Interviewer: The target is a nematode profilin, with this sequence: MSGWNAYIDTMTGSAPSIKRAAIVGAADGAVWARTEDTNQFKASEVELKAFVALFDDITNVPSKGADIEGVHYVVPRVEESLIFGKKENTGFFAAKTKSAVLIAVYEGPNEVASQVRKAVESMQTYLTSAGY

The starting design is a 94-residue minibinder: SKAAKLYLIEVASNIEKAAKKDIKAAEKDDSEEMLRALKFLAFILTKTIKEIKEEAEGDDSPEAKELRIKRKRLKKLLKKIEKQIKEKEKKLAQ

The two are predicted to dock like this:
Amino acid sequence: MSGWNAYIDTMTGSAPSIKRAAIVGAADGAVWARTEDTNQFKASEVELKAFVALFDDITNVPSKGADIEGVHYVVPRVEESLIFGKKENTGFFAAKTKSAVLIAVYEGPNEVASQVRKAVESMQTYLTSAGY
Amino acid sequence: SKAAKLYLIEVASNIEKAAKKDIKAAEKDDSEEMLRALKFLAFILTKTIKEIKEEAEGDDSPEAKELRIKRKRLKKLLKKIEKQIKEKEKKLAQ
């Protein structure tokens, strides 16, 4: 999946506060690409399957919260294809396309969150335009 | 502002690393997926190059000077990526 690794490199580069990221299959949570080595994205297959399923009942996600990498996040709000999770000085943005879910885990205050959201949405838009 | 320049310096450094890695990976990968990833990278590079120009324009601070150096490097990488895109489009058309 070398082409998918390039997407990860570009997204994380465009928003330096992103610490870990992944592209996973929307149907099954299978990892297509992720950050590796010192910044390895460490979610299990069972966790990712449950995570992508959140998008199937998105209006209930704020009441449940979300778990990724063994961390429980409060979900202050969702949009049709976007979940924002927050815990202390960290958070995530996850966006769904037809075929994939994009996940970016970041550290920093609320000002940083807007940069991360923009990066994730840019990739979501681009993958959607490419048929994914 | 100084803060905006420091942010863009960090973005430029990270994108430079990603671009060098992707240029190397693309030498061995003629897939349609790689082509699309290179096009996304070119889109982000073009946007970043423009933001750097605007932020550094008319400013002689050390940060602005560093941004101009980074911009020049990113433009060279963009040219390499554009060449790879054209080569892969040609191969996929065969």

Where do they meet?

Designer: The structures are predictions, and every statement about binding is inferred from them, not measured. Binder helix 1 runs along the target's first helix and the following loop, from A6 to P16. Binder helix 2 lies against target G3, Y7 and T10 and reaches M123, Y126 and Y132 near the target's C terminus. Each mutant is built on, and compared with, the best design so far, the incumbent.

Interviewer: What do the binder mutations V11H and K39A do together?

Designer: V11 rests against target S14 and P16, and K39 against target Y126. Predicted affinity decreases sharply, and no reliable binding pose emerges. Histidine may be too bulky, or alanine too short, but their effects can't be separated.

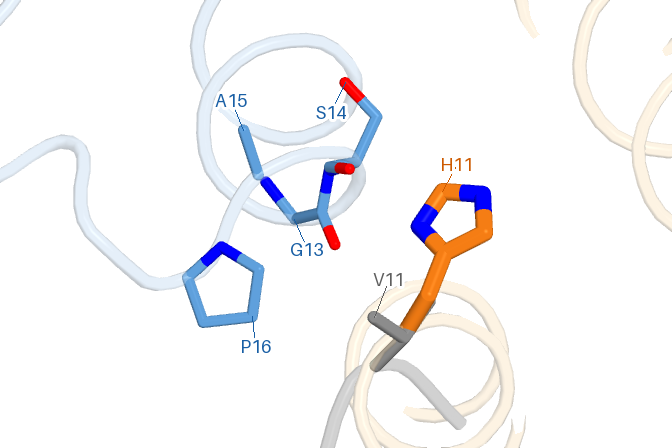
V11H beside target G13, S14, A15 and P16, with the old side chain gray, the new one orange and target residues blue. Here and below, any dashes link polar atoms that lie close in one sampled model; the description keeps to bonds found in a majority of the models.

Interviewer: What about E10L with D29L?

Designer: E10 touches target P16, while D29, in a binder loop, hydrogen-bonds to target S2. Predicted affinity is about unchanged, so the starting design stays. L10 still meets P16, and L29 only grazes target M1 and G3, suggesting that the loop's hydrogen bond is dispensable.

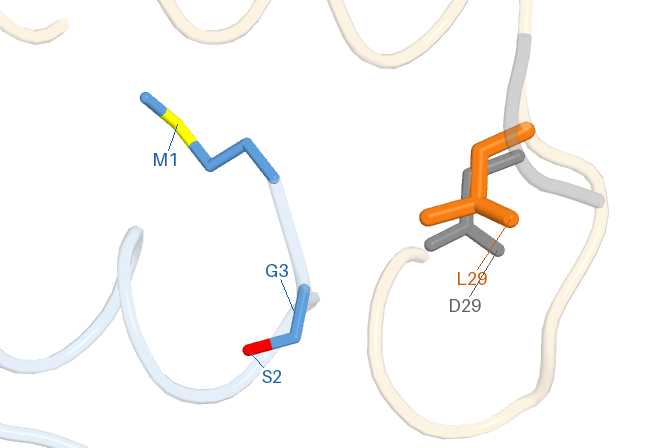
D29L with target M1, S2 and G3.

Interviewer: And I15L with R36K?

Designer: I15 contacts target G13 and S14; R36 lies against target Y132 and hydrogen-bonds to it. This mutant is a far better predicted binder and becomes the incumbent. L15 touches G13, while K36 makes a backbone hydrogen bond with target Y7, rests on target A130 and bonds to its backbone. The helices may seat better, though neither mutation can be credited alone.

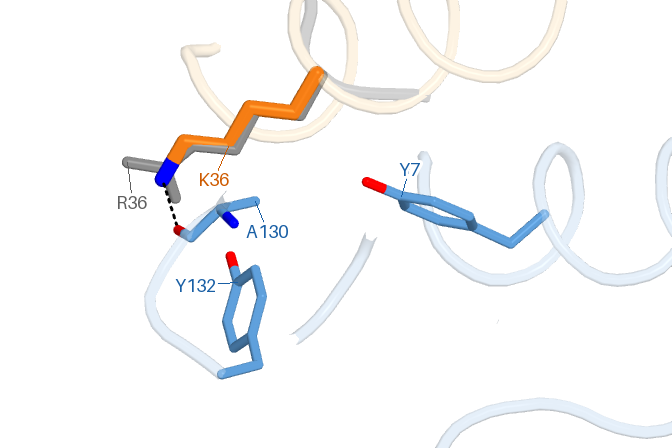
R36K with target Y7, A130 and Y132.

Interviewer: How does V11L fare on that background?

Designer: The valine sits against target S14 and P16. With leucine, predicted affinity decreases greatly. The binder adopts a different pose, with L11 on target Y7 and T10. The original spot probably has room only for a compact side chain.

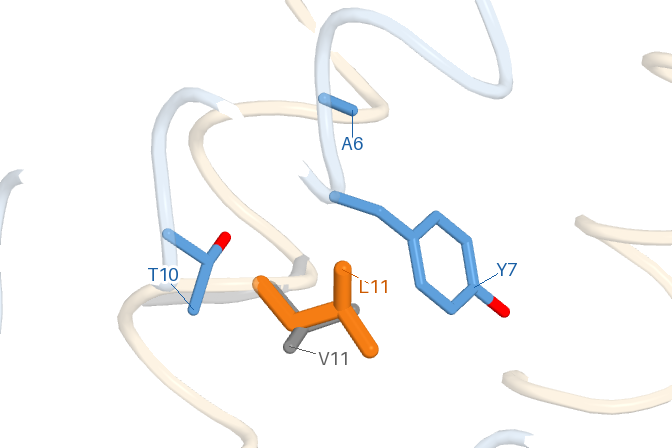
V11L with target A6, Y7 and T10, the old binder laid onto the new pose.

Interviewer: What happens with F40I, in helix 2?

Designer: F40 spans both target helices, touching Y7, T10, S122, M123 and Y126. The mutant is a much poorer predicted binder and cannot be placed with confidence. Isoleucine is hydrophobic too, but presumably lacks the reach and broad face of the ring.

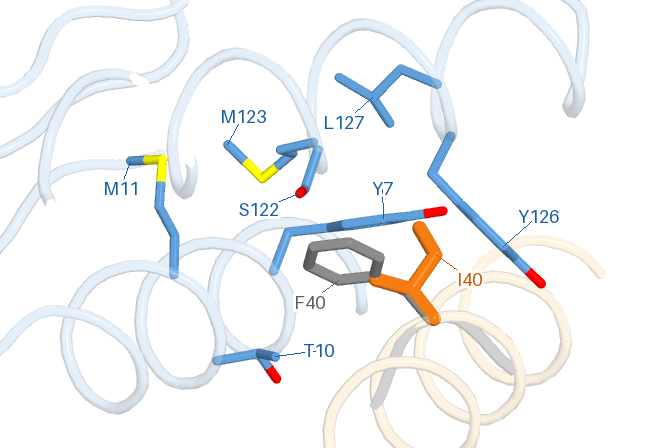
F40I laid onto the earlier design's pose, with target Y7, T10, M123, Y126 and their neighbors.

Interviewer: And D22L, in helix 1?

Designer: D22 touches target A6 and sits near target D9, another negative charge. Predicted affinity increases, and L22 is carried forward. It contacts target M1 as well as A6. Elsewhere, binder K36 gains a backbone hydrogen bond with target Y126, and F40 loses target S122. The longer side chain's packing may explain the gain; relief of charge repulsion is a less certain contributor.

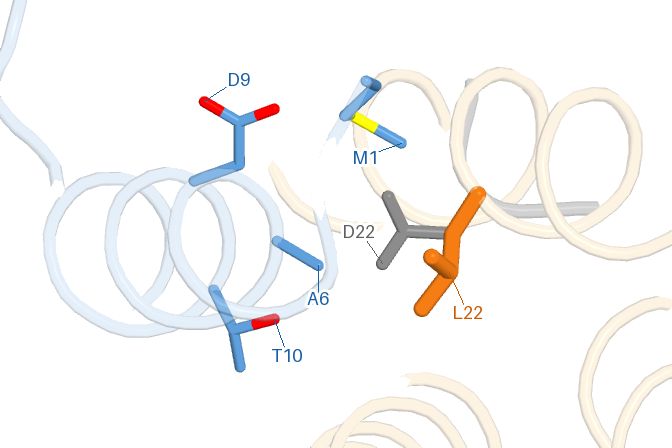
D22L with target M1, A6, D9 and T10.

Interviewer: Suppose two lysines become aromatic, K36Y and K39W?

Designer: K36 has hydrogen bonds with target Y7, Y126 and A130 and touches A130 and Y132; K39 leans on Y126. The result is a poorer predicted binder. Y36 retains only the Y7 bond and A130 packing, while W39 stays on Y126. Binder F40 and F43 gain contacts with target S122 and Y126, respectively, but these apparently don't repay the losses. Either mutation could be responsible.

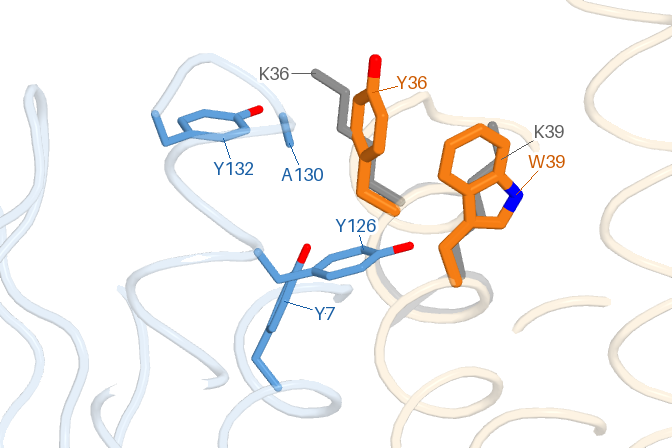
K36Y and K39W with target Y7, Y126, A130 and Y132.

Interviewer: What comes of L15N with K21I?

Designer: L15 covers target G13, and K21 touches target M1 and forms a salt bridge with target D9. Predicted affinity decreases steeply, leaving no trustworthy pose. Burying a polar amide and removing a charge pair could each be costly.

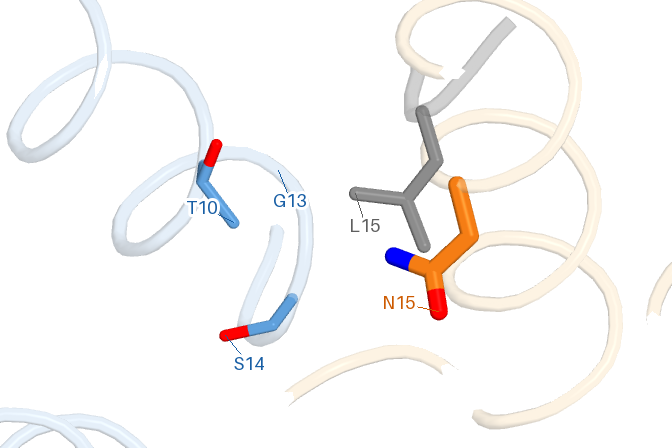
L15N with target T10, G13 and S14.

Interviewer: How about L41T?

Designer: L41, in helix 2, lies against target T10. Threonine makes a better predicted binder, the new incumbent. T41 keeps that contact and adds a hydrogen bond to T10, which binder L15 now also reaches. A small hydroxyl-bearing residue probably suits T10, which offers both a methyl group and a hydroxyl.

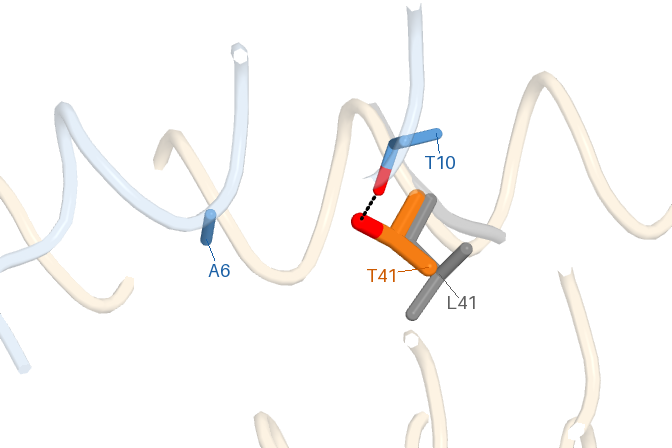
L41T with target A6 and T10.

Interviewer: What does N14V do?

Designer: N14 rests on target G13 and hydrogen-bonds to its backbone. There is a large decrease in predicted affinity. Valine still touches G13, but its side chain cannot make the bond. Binder L22 also loses target A6, and K36 loses target Y126 and Y132, so the cost may reflect a wider loosening.

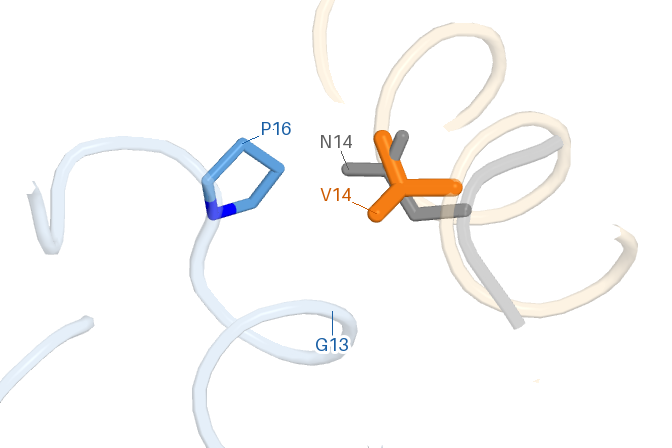
N14V with target G13 and P16.

Interviewer: And E10F combined with I44L?

Designer: E10 meets target P16, and I44 meets target T10. This is a far poorer predicted binder, with no dependable pose to inspect. Either the added ring or the altered branching might disturb the fit.

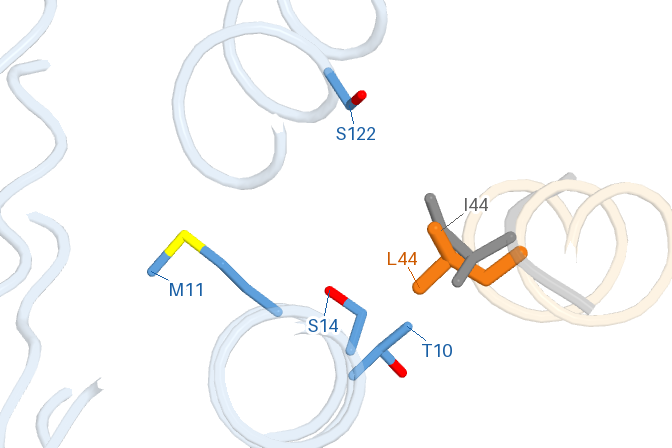
I44L laid onto the earlier design's pose, with target T10, M11, S14 and S122.

Interviewer: What about K36I?

Designer: The lysine bonds with target Y7, Y126 and A130 and touches Y132. Predicted affinity holds roughly level, and K36 stays. I36 nestles against target W4, Y7, A130 and Y132, while binder E32 picks up Y132 and E33 picks up target G3. Binder L22 loses its contacts, and K47 its hydrogen bond to target S122. The new interactions seem to offset the lost ones.

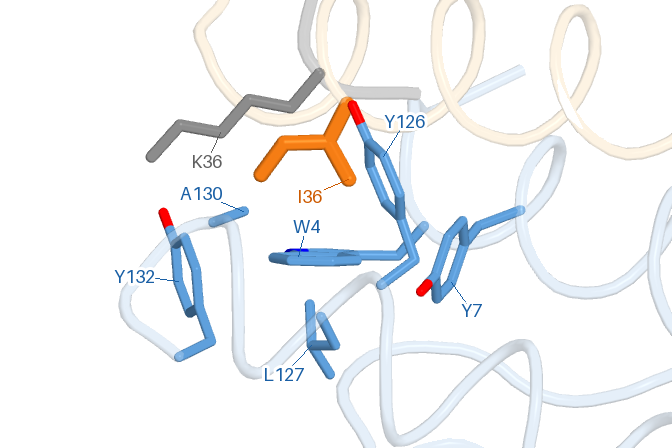
K36I with target W4, Y7, Y126, L127, A130 and Y132.

Interviewer: How do N14Y and T41V do as a pair?

Designer: Both original residues make hydrogen bonds, N14 to the backbone of target G13 and T41 to target T10. Predicted affinity decreases sharply. Y14 touches target G13 and P16, and V41 touches T10, but both bonds are gone. Packing alone seems insufficient, though each mutation's share is unknown.

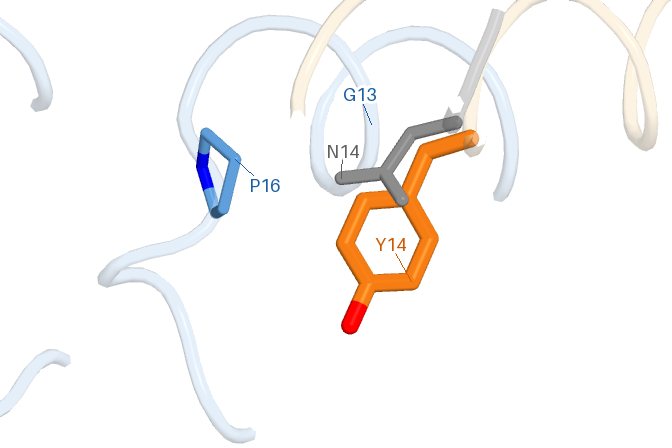
N14Y with target G13 and P16.

Interviewer: What if I44K brings in a charge?

Designer: I44 sits on target T10. The mutant is a comparable predicted binder, so the incumbent stands. K44 keeps the T10 contact and hydrogen-bonds to target S122, while binder K47 loses its bond to that serine and L15 loses target G13. It looks like an even trade, with lysine's flexible carbon chain supplying the packing.

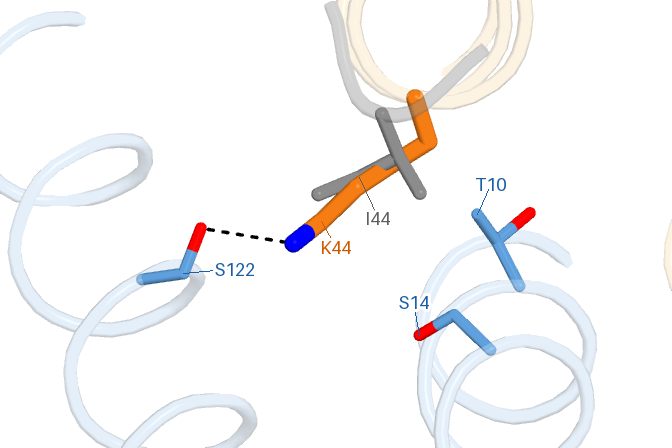
I44K with target T10, S14 and S122.

Interviewer: And L22E with D29T?

Designer: L22 touches target M1 and A6; D29 now has no consistent partner. Predicted affinity scarcely moves, and neither mutation is kept. E22 retains both contacts and T29 stays free. Binder E33 gains a contact, while binder Y7 and N14 lose hydrogen bonds and T41 loses packing. Since glutamate is tolerated, reach may matter more than charge at position 22.

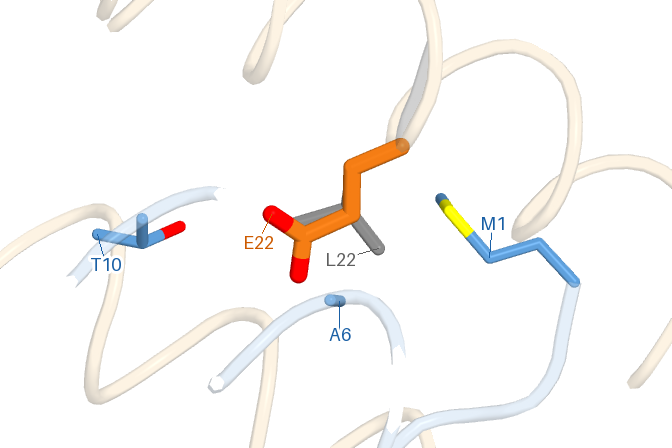
L22E with target M1, A6 and T10.

Interviewer: What does the charge reversal E33R do?

Designer: E33 only brushes target G3, W4 and Y132. Arginine gives a poorer predicted binder. R33 settles against W4, and binder Y7 gains a hydrogen bond to target Q115. However, binder N14 loses its bond to target G13, and K36 loses target Y126 and Y132. Accommodating arginine may shift the binder off more useful contacts.

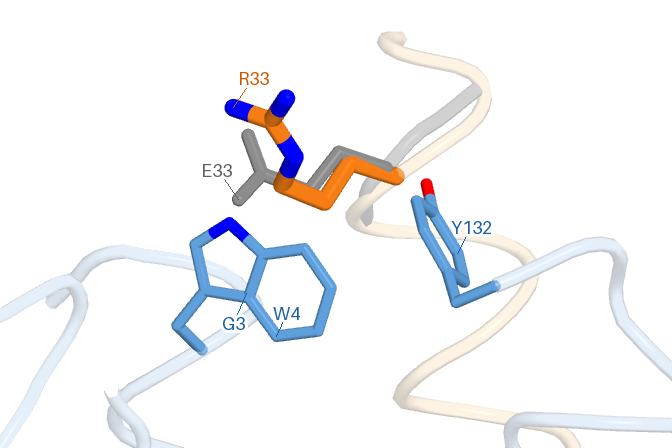
E33R with target G3, W4 and Y132.

Interviewer: What about I44L by itself?

Designer: Isoleucine's partner is again target T10. Predicted affinity decreases greatly. Leucine still touches T10, but binder L15, L22 and A37 lose target G13, A6 and Y7, respectively. Since unbranched lysine is tolerated, leucine's branch, farther out than isoleucine's, may wedge the surfaces apart. This mutation could also account for the result with E10F.

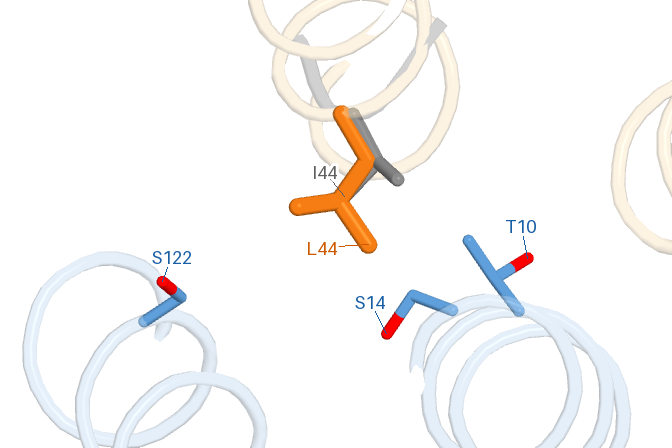
I44L with target T10, S14 and S122.

Interviewer: And Y7Q in the binder?

Designer: Binder Y7 lies against target P16 and Q115 and hydrogen-bonds to the backbone of target S14. Predicted affinity is much the same, so tyrosine stays. Q7 replaces those contacts with a hydrogen bond to Q115, and binder K47 loses its bond to target S122. This end of the interface appears to accept either arrangement.

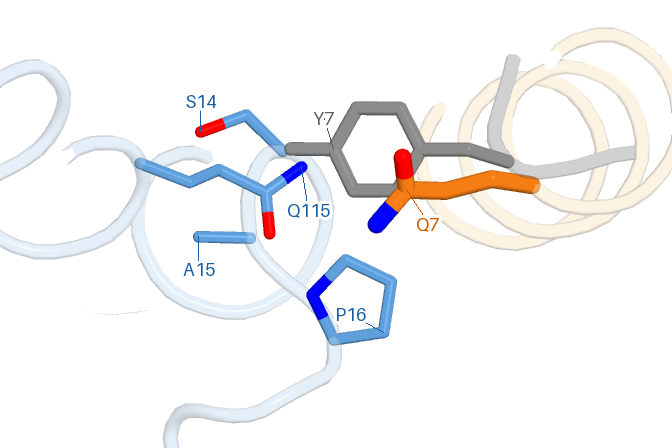
Binder Y7Q with target S14, A15, P16 and Q115.

Interviewer: Which design ranks highest overall?

Designer: The one carrying I15L, D22L, R36K and L41T. It is a far better predicted binder than the start, with a confidently modelled interface. Its sequence is: SKAAKLYLIEVASNLEKAAKKLIKAAEKDDSEEMLKALKFTAFILTKTIKEIKEEAEGDDSPEAKELRIKRKRLKKLLKKIEKQIKEKEKKLAQ

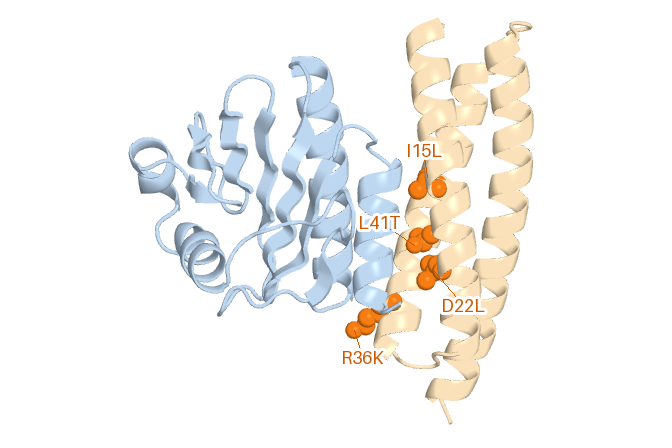
The whole final complex, with the target pale blue, the binder pale orange and side chains that differ from the start as orange spheres.

Interviewer: So what does this target want from a binder?

Designer: The predictions favor two helices fitted closely around the target's first helix. On binder helix 2, they favor phenylalanine at 40 to bridge the target's helices, and threonine at 41 to hydrogen-bond with target T10. Positions 36 and 44 each accept lysine or isoleucine.

On binder helix 1, they favor compact valine at 11, asparagine at 14 against the backbone of target G13, and a side chain at 22 long enough to reach target M1 and A6. Binder L15 and the K21 salt bridge look worth keeping, though that evidence comes only from paired mutations. Binder positions 7, 10 and 29 allow some variation.

The predictions argue against leucine at 11 or 44, isoleucine at 40, valine at 14, arginine at 33, and paired aromatics at 36 and 39. At the center of this site, they favor matching a side chain's shape, because one hydrophobic residue often cannot stand in for another.